Student: What is the target?

Tutor: It is a ketopantoate reductase family protein from Bacillota, possibly just one domain of it. The binder is a nanobody, numbered sequentially along its chain.

Student: Here is the target sequence: MRILIYGAGVIGSLYAVLLKEAGYDTTIYARGHRLEALQNQGLLYKKNNIIKKVDIKVIDYLQDNDIYDFIFSLSL

And here is the starting nanobody: QVQLQESGGGLVQAGGSLRLSCVASGRSISNDMMVWFRQAPGKERKFVAAIFNGRIIYAESVKGRFTISRDNAKNTVHLQMNSLKPEDTAVYYCHSLSFGYLSNYWGKGTQVTVSS

Predicted complex (target, then binder):
Amino acid sequence: MRILIYGAGVIGSLYAVLLKEAGYDTTIYARGHRLEALQNQGLLYKKNNIIKKVDIKVIDYLQDNDIYDFIFSLSL
Amino acid sequence: QVQLQESGGGLVQAGGSLRLSCVASGRSISNDMMVWFRQAPGKERKFVAAIFNGRIIYAESVKGRFTISRDNAKNTVHLQMNSLKPEDTAVYYCHSLSFGYLSNYWGKGTQVTVSS
């Protein structure tokens, strides 16, 4: 089961953390500075005052033949 | 906090049918992504079926034989398993994902054994 988070803002990042930590095949779509940050540092979040990292697949382009079972459009 | 309880497993002959239920308590799961997984002995848990916001996805190995459904009035998710094969023998787990509460929960599993 392949999941796409379309948008790497606050909500999209929280969804990606939930899904990745639960063990799902998760990809996040990002652009600009957010894309660069995700590619260089991974997905960082704060839990109990500790910064944690989730390694997540990041894309900046959707191909017509790349099929996802669930897509979350989260531009915020 | 959510607790998930699976039921409906058992021993069945190949070609038979079983209906699994996953009953949730603690809060409503009507807005959760609900997923069935299965784990054969010595193997990793594998995806079986998912339901979220009316969209339903099946693993290729169960397509056309298994049906996932949701009964929000009973806070329950079902897995109807038809045309069972020995390869379907596994412990079946229910999993819930709450995007609103940013939490996930696993049931304890129910054994399904399909004899040839």

Where do they meet?

Tutor: The site is largely hydrophobic. It takes in the target's helical Leu14, Tyr15, Leu18, Leu19 and Ala22, strand residues Phe70 and Phe72, and loop residues Met1, Tyr24 and Asp69. Every structure and binding effect we discuss is computed, not measured. Each candidate is compared with the reference, the best design so far, which is initially the starting nanobody.

Student: What does F52V+L102V do?

Tutor: It is predicted to bind more weakly. In the reference, the binder's Phe52 in CDR2 lies against target Phe70 and Phe72, and its Leu102 in CDR3 against Leu14. The candidate docks differently, with Val52 only grazing Ala22 and Tyr24, and Val102 meeting Ile71. Smaller side chains may hold the original pose less well, but the two swaps can't be separated.

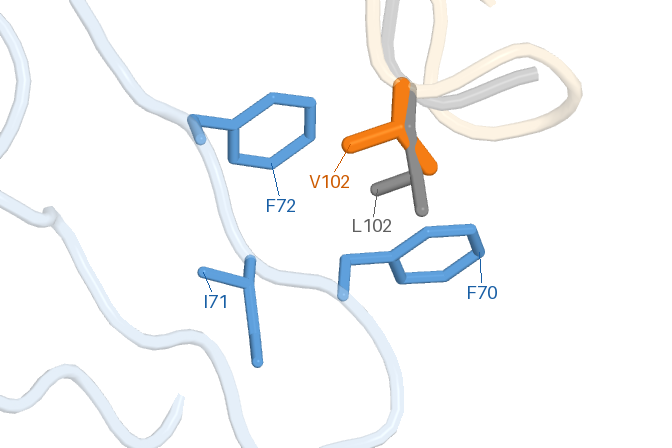
L102V near target Phe70, Ile71 and Phe72, with the old binder laid onto the new pose, the old side chain gray, the new one orange and target residues blue. Each close-up shows one of several predicted models, with close polar atoms joined by dashes; the description keeps to bonds found in a majority of the models.

Student: What about F99Y+L102M?

Tutor: That pair is predicted to be very harmful. The binder's Phe99, in CDR3, normally nestles among target Tyr15, Leu18, Leu19 and Phe72. A hydroxyl could be awkward in such greasy surroundings, though Met102 also changes the side chain facing Leu14. No reliable pose emerges to show which matters.

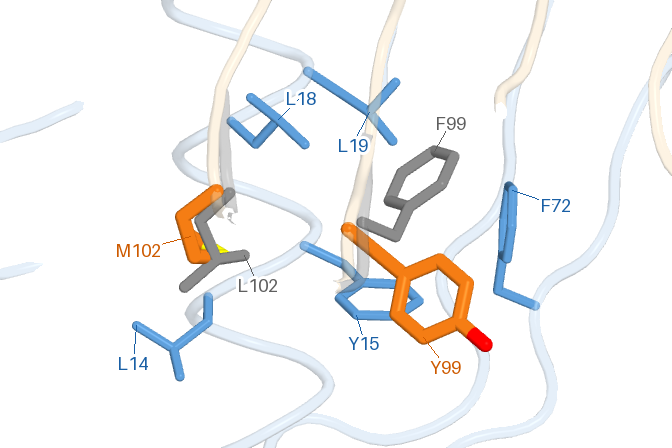
F99Y+L102M laid onto the earlier pose, with target Leu14, Tyr15, Leu18, Leu19 and Phe72.

Student: How does V35T+A50S fare?

Tutor: It is predicted to be harmless, with no real gain. In CDR1, Thr35 keeps valine's contact with target Tyr24 and adds a hydrogen bond to it. In CDR2, Ser50 touches Met1 where alanine touched Phe70. A few neighbors gain contacts, while the binder's Phe99 loses Leu18. The new hydrogen bond may merely repay the cost of taking hydroxyls out of water. The reference stays.

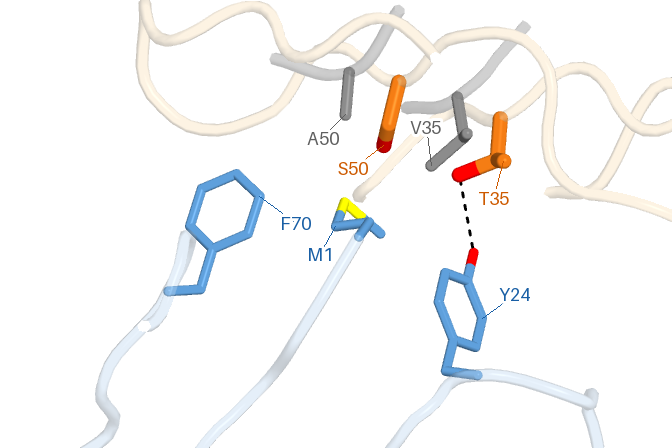
V35T+A50S with target Met1, Tyr24 and Phe70.

Student: And F52W+N104D?

Tutor: Predicted binding is about the same, so neither swap is kept. Trp52 covers target Phe70 and Phe72 as phenylalanine does. In CDR3, Asp104 only brushes Leu18 and Ala22, like the asparagine before it.

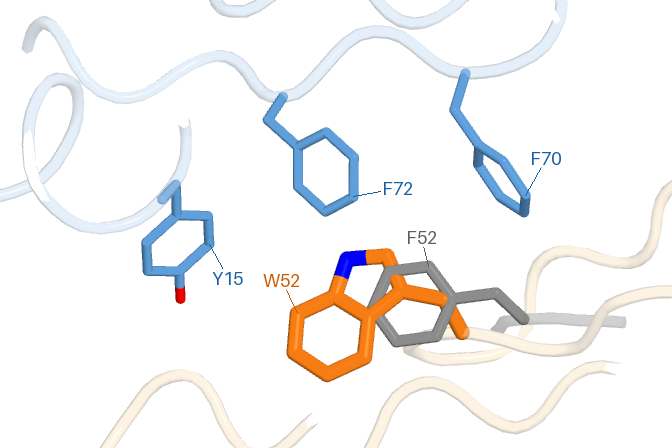
F52W with target Tyr15, Phe70 and Phe72.

Student: What happens with F52V+L97M?

Tutor: It is a much poorer predicted binder. It removes the ring facing target Phe70 and Phe72, and puts a longer, flexible chain in place of CDR3's Leu97, which touches Leu18, Leu19 and Tyr24. The complex can't be modelled with confidence, and either swap could be responsible.

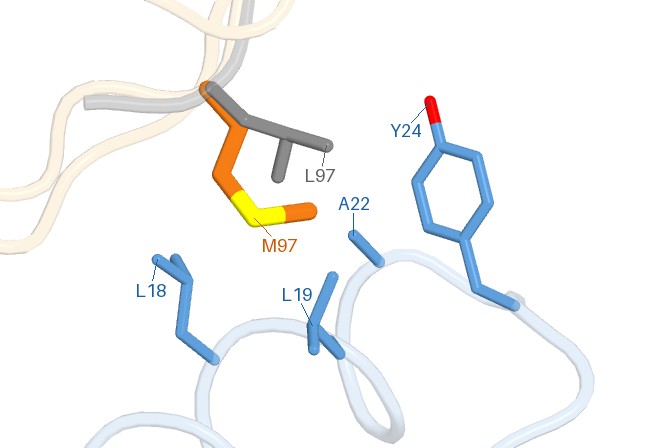
L97M laid onto the earlier pose, with target Leu18, Leu19, Ala22 and Tyr24.

Student: What does F99V do?

Tutor: It is predicted to destabilize the complex severely, and its pose is uncertain. Valine is hydrophobic too, but probably far too short to span the space between target Tyr15, Leu18, Leu19 and Phe72 as the ring does.

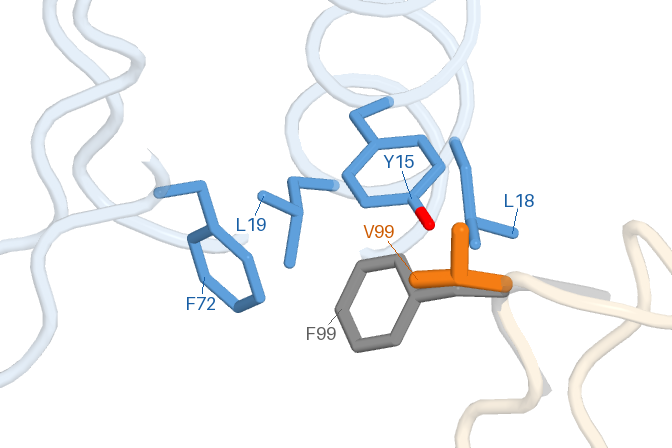
F99V laid onto the earlier pose, with target Tyr15, Leu18, Leu19 and Phe72.

Student: How about R55H?

Tutor: This swap is predicted to weaken binding greatly. The binder's Arg55, in CDR2, lies along target Phe70 and hydrogen-bonds to the backbone of Asp69. Histidine is shorter and mostly uncharged, so it may fail to reach that backbone, although there is no trustworthy pose to confirm this.

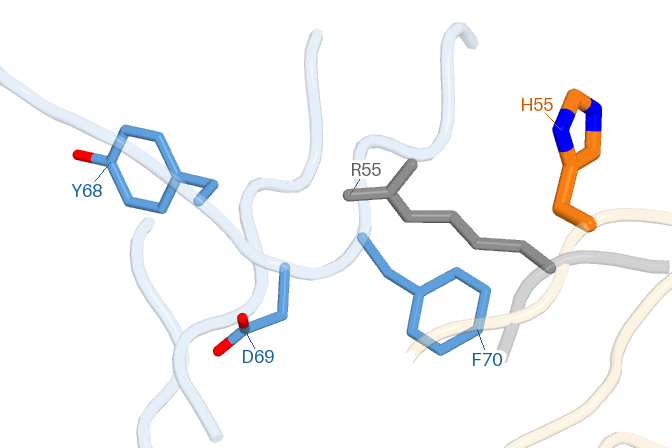
R55H with target Tyr68, Asp69 and Phe70.

Student: And L97V?

Tutor: It is predicted to bind more tightly and becomes the reference. Val97 keeps leucine's contacts with target Leu18 and Tyr24 but gives up Leu19, while the binder's Met33, in CDR1, now reaches Tyr24. My inference is that a compact side chain lets the surrounding residues settle more comfortably against the target.

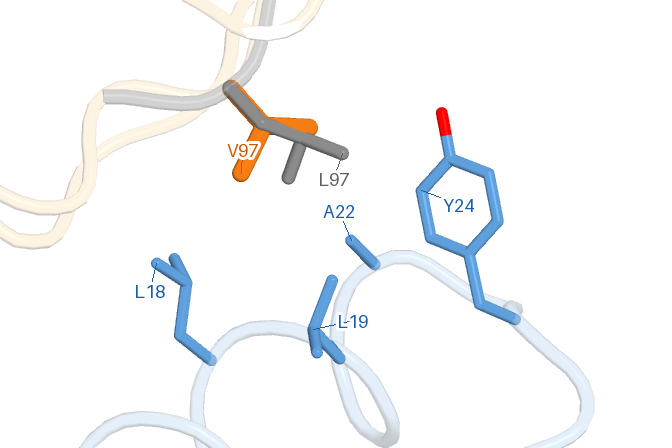
L97V with target Leu18, Leu19, Ala22 and Tyr24.

Student: What comes of L102I+S103A?

Tutor: The pair is predicted to be very harmful. Ile102 meets target Tyr15 and Leu18, whereas leucine met Leu14. Next door in CDR3, Ala103 skims Leu18 just as serine does. Losing Leu14 may matter, or branching near the backbone and a missing hydroxyl may alter the loop, but neither swap is isolated.

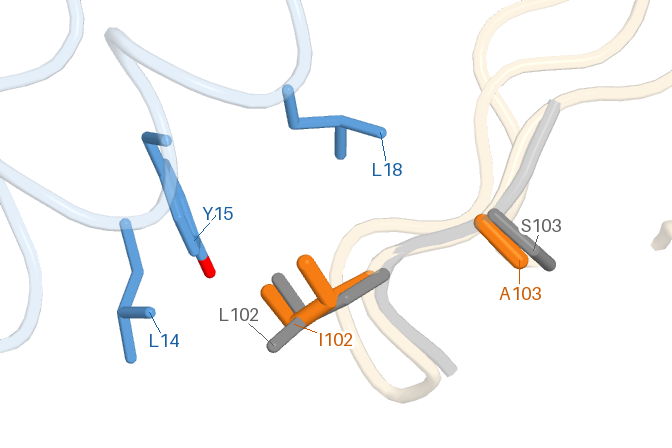
L102I+S103A with target Leu14, Tyr15 and Leu18.

Student: What about S103E?

Tutor: It is predicted to bind far more weakly, with no dependable pose. The binder's Ser103 has only a glancing contact with target Leu18, so the contacts don't explain a loss this large.

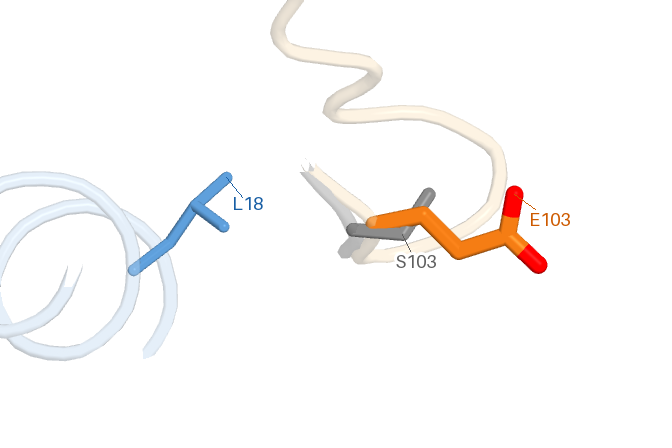
S103E laid onto the earlier pose, with target Leu18.

Student: How does F52W+L102V do?

Tutor: It is a far poorer predicted binder. Trp52 retains target Phe70 and Phe72, while Val102 leaves Leu14 for Leu18. That echoes the loss of Leu14 with Ile102, but the tryptophan could contribute as well.

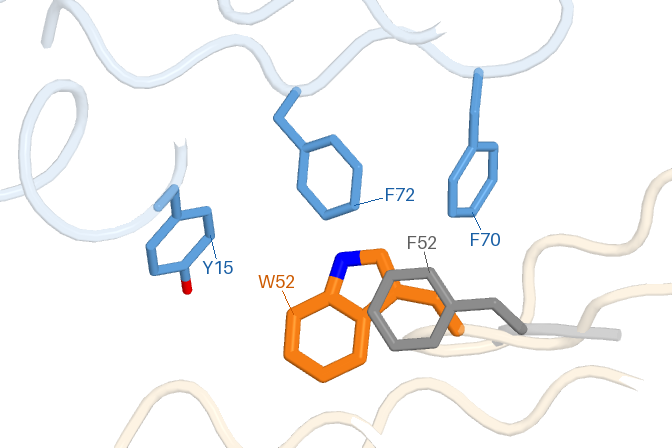
F52W with target Tyr15, Phe70 and Phe72.

Student: And F99L?

Tutor: It is predicted to weaken binding sharply. Leu99 still reaches target Tyr15, Leu19 and Phe72, but not Leu18. Elsewhere, the binder's Asn104 loses the contact it makes with Ala22 in this reference, and its Ala50 picks up Met1. Leucine apparently fills the space less well than a flat ring.

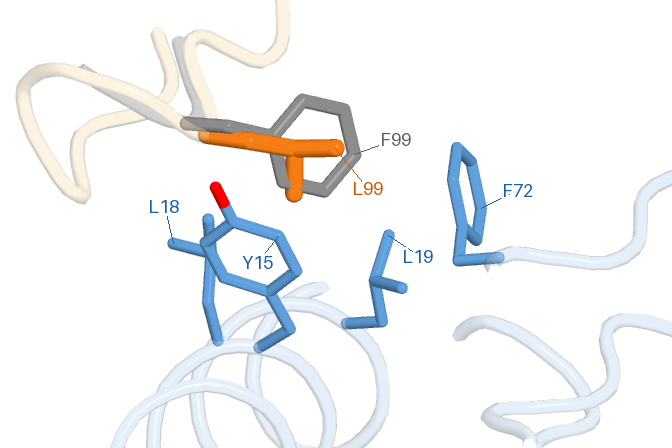
F99L with target Tyr15, Leu18, Leu19 and Phe72.

Student: What does F99Y do by itself?

Tutor: It is predicted to destabilize the complex greatly. The pose shifts, and Tyr99 keeps target Phe72 and hydrogen-bonds to the backbone of Ser73, but loses Tyr15, Leu18 and Leu19. The binder's Met33 and Val97 gain Phe72, while Val97 loses Leu18 and Asn104 loses Ala22. The hydroxyl seems to find a partner at the expense of packing against the helix.

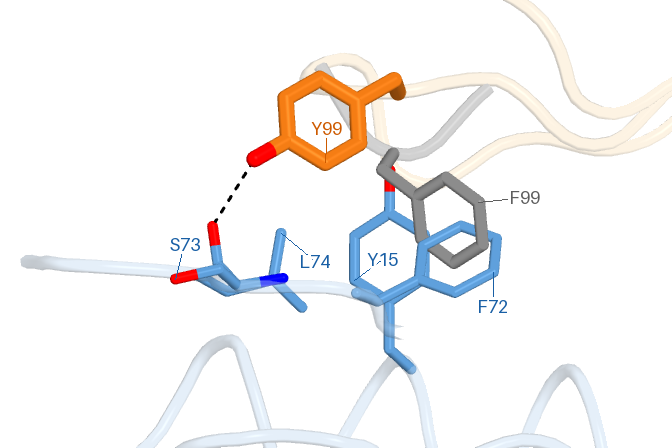
F99Y with target Tyr15, Phe72, Ser73 and Leu74, the old binder laid onto the new pose.

Student: What about F52W+N104D on the present reference?

Tutor: Here it is predicted to be very harmful, and the binder can't be placed reliably. The same pair was neutral alongside Leu97. With Val97, the binder's Asn104 rests against target Ala22, so a charge there might be less welcome, or Trp52 might fit less easily by Phe70 and Phe72. A swap's effect can depend on the rest of the binder.

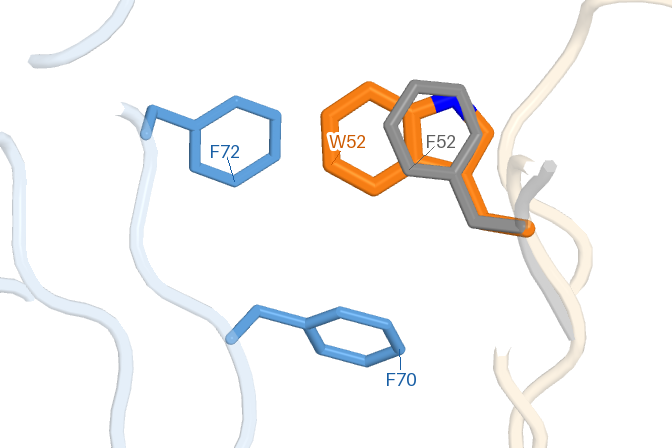
F52W laid onto the earlier pose, with target Phe70 and Phe72.

Student: How does F99H fare?

Tutor: It is predicted to bind much more weakly, without a convincing pose. Histidine offers a ring, but a smaller, polar one, presumably ill suited to target Tyr15, Leu18, Leu19 and Phe72. Together with valine, leucine and tyrosine, it suggests that both shape and nonpolar character count here.

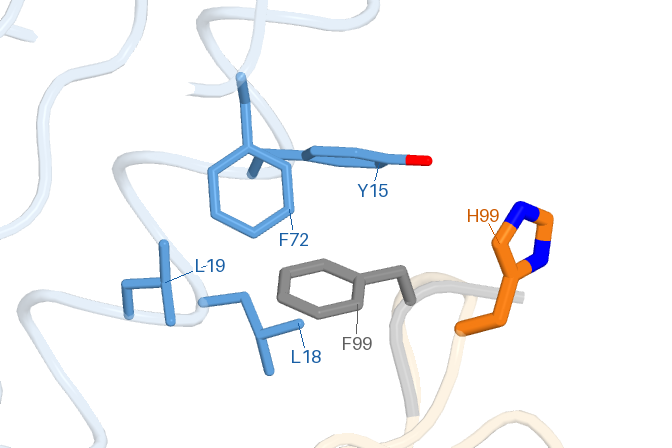
F99H laid onto the earlier pose, with target Tyr15, Leu18, Leu19 and Phe72.

Student: And N104H?

Tutor: That swap is predicted to be helpful, and it joins Val97 in the reference. His104 sits against target Ala22 as asparagine did, and the binder's Met33 gains Met1. The ring may cover Ala22 better while remaining polar enough for the edge of the site, though the contacts change too little to be sure.

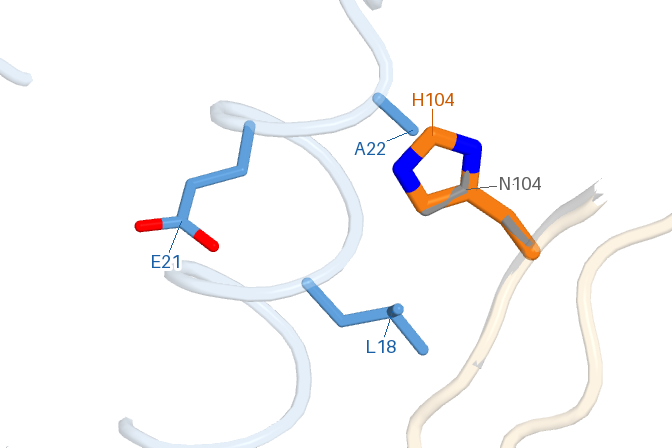
N104H with target Leu18, Glu21 and Ala22.

Student: What does I57R+S103E do?

Tutor: It is predicted to strengthen binding, and both swaps are kept. In CDR2, Arg57 preserves isoleucine's contacts with target Asp69 and Phe70 and adds a hydrogen bond to the Asp69 backbone. The binder's Arg55 gives up that bond and its Phe70 contact, so one arginine appears to take over from the other. Glu103 only grazes Leu18, like serine. S103E alone was predicted to be very harmful before His104 arrived, so Arg57 is a tempting explanation, but no candidate isolates it.

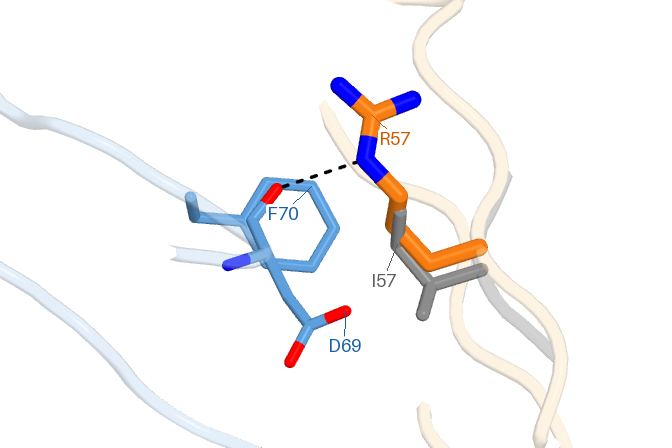
I57R with target Asp69 and Phe70.

Student: Which design comes out best overall?

Tutor: The one carrying I57R+L97V+S103E+N104H. It is a far better predicted binder than the start, with a confidently modelled interface. Its sequence is: QVQLQESGGGLVQAGGSLRLSCVASGRSISNDMMVWFRQAPGKERKFVAAIFNGRIRYAESVKGRFTISRDNAKNTVHLQMNSLKPEDTAVYYCHSVSFGYLEHYWGKGTQVTVSS

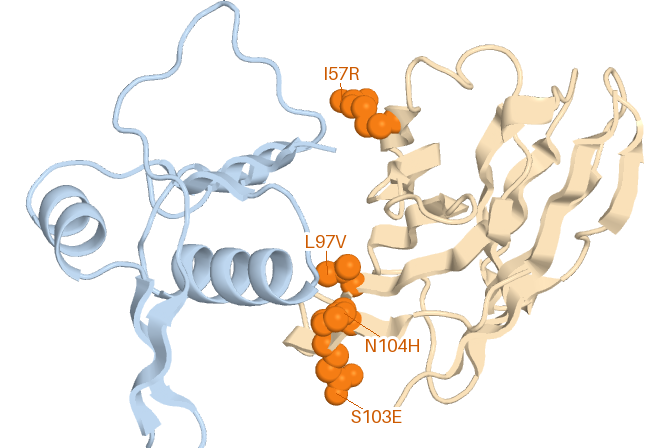
The whole final complex, with the target pale blue, the binder pale orange and side chains that differ from the start as orange spheres.

Student: So what does this target want from a binder?

Tutor: The predictions favor a hydrophobic core built around binder Phe99, set among target Tyr15, Leu18, Leu19 and Phe72. Beside it they favor a compact Val97 against Leu18 and Tyr24. Leu102 on Leu14 and Tyr15, and an aromatic residue at 52 on Phe70 and Phe72, also look worth keeping, though both positions only change in paired swaps.

Around that core, the binder's Met33, Val35, Phe37, Phe47 and Ala50 cover target Met1, Tyr24 and Phe70, and its His95 hydrogen-bonds to Tyr24. At the edges, the predictions favor histidine at 104 against Ala22 and an arginine that reaches the Asp69 backbone, from 57 in the best design.

They argue against smaller or more polar residues at 99, and against removing Arg55 while it supplies that backbone bond. Acidic residues at 103 or 104 call for caution, since their predicted effects vary with the accompanying swaps. An extra hydrogen bond is unlikely to pay if it costs hydrophobic packing against the helix.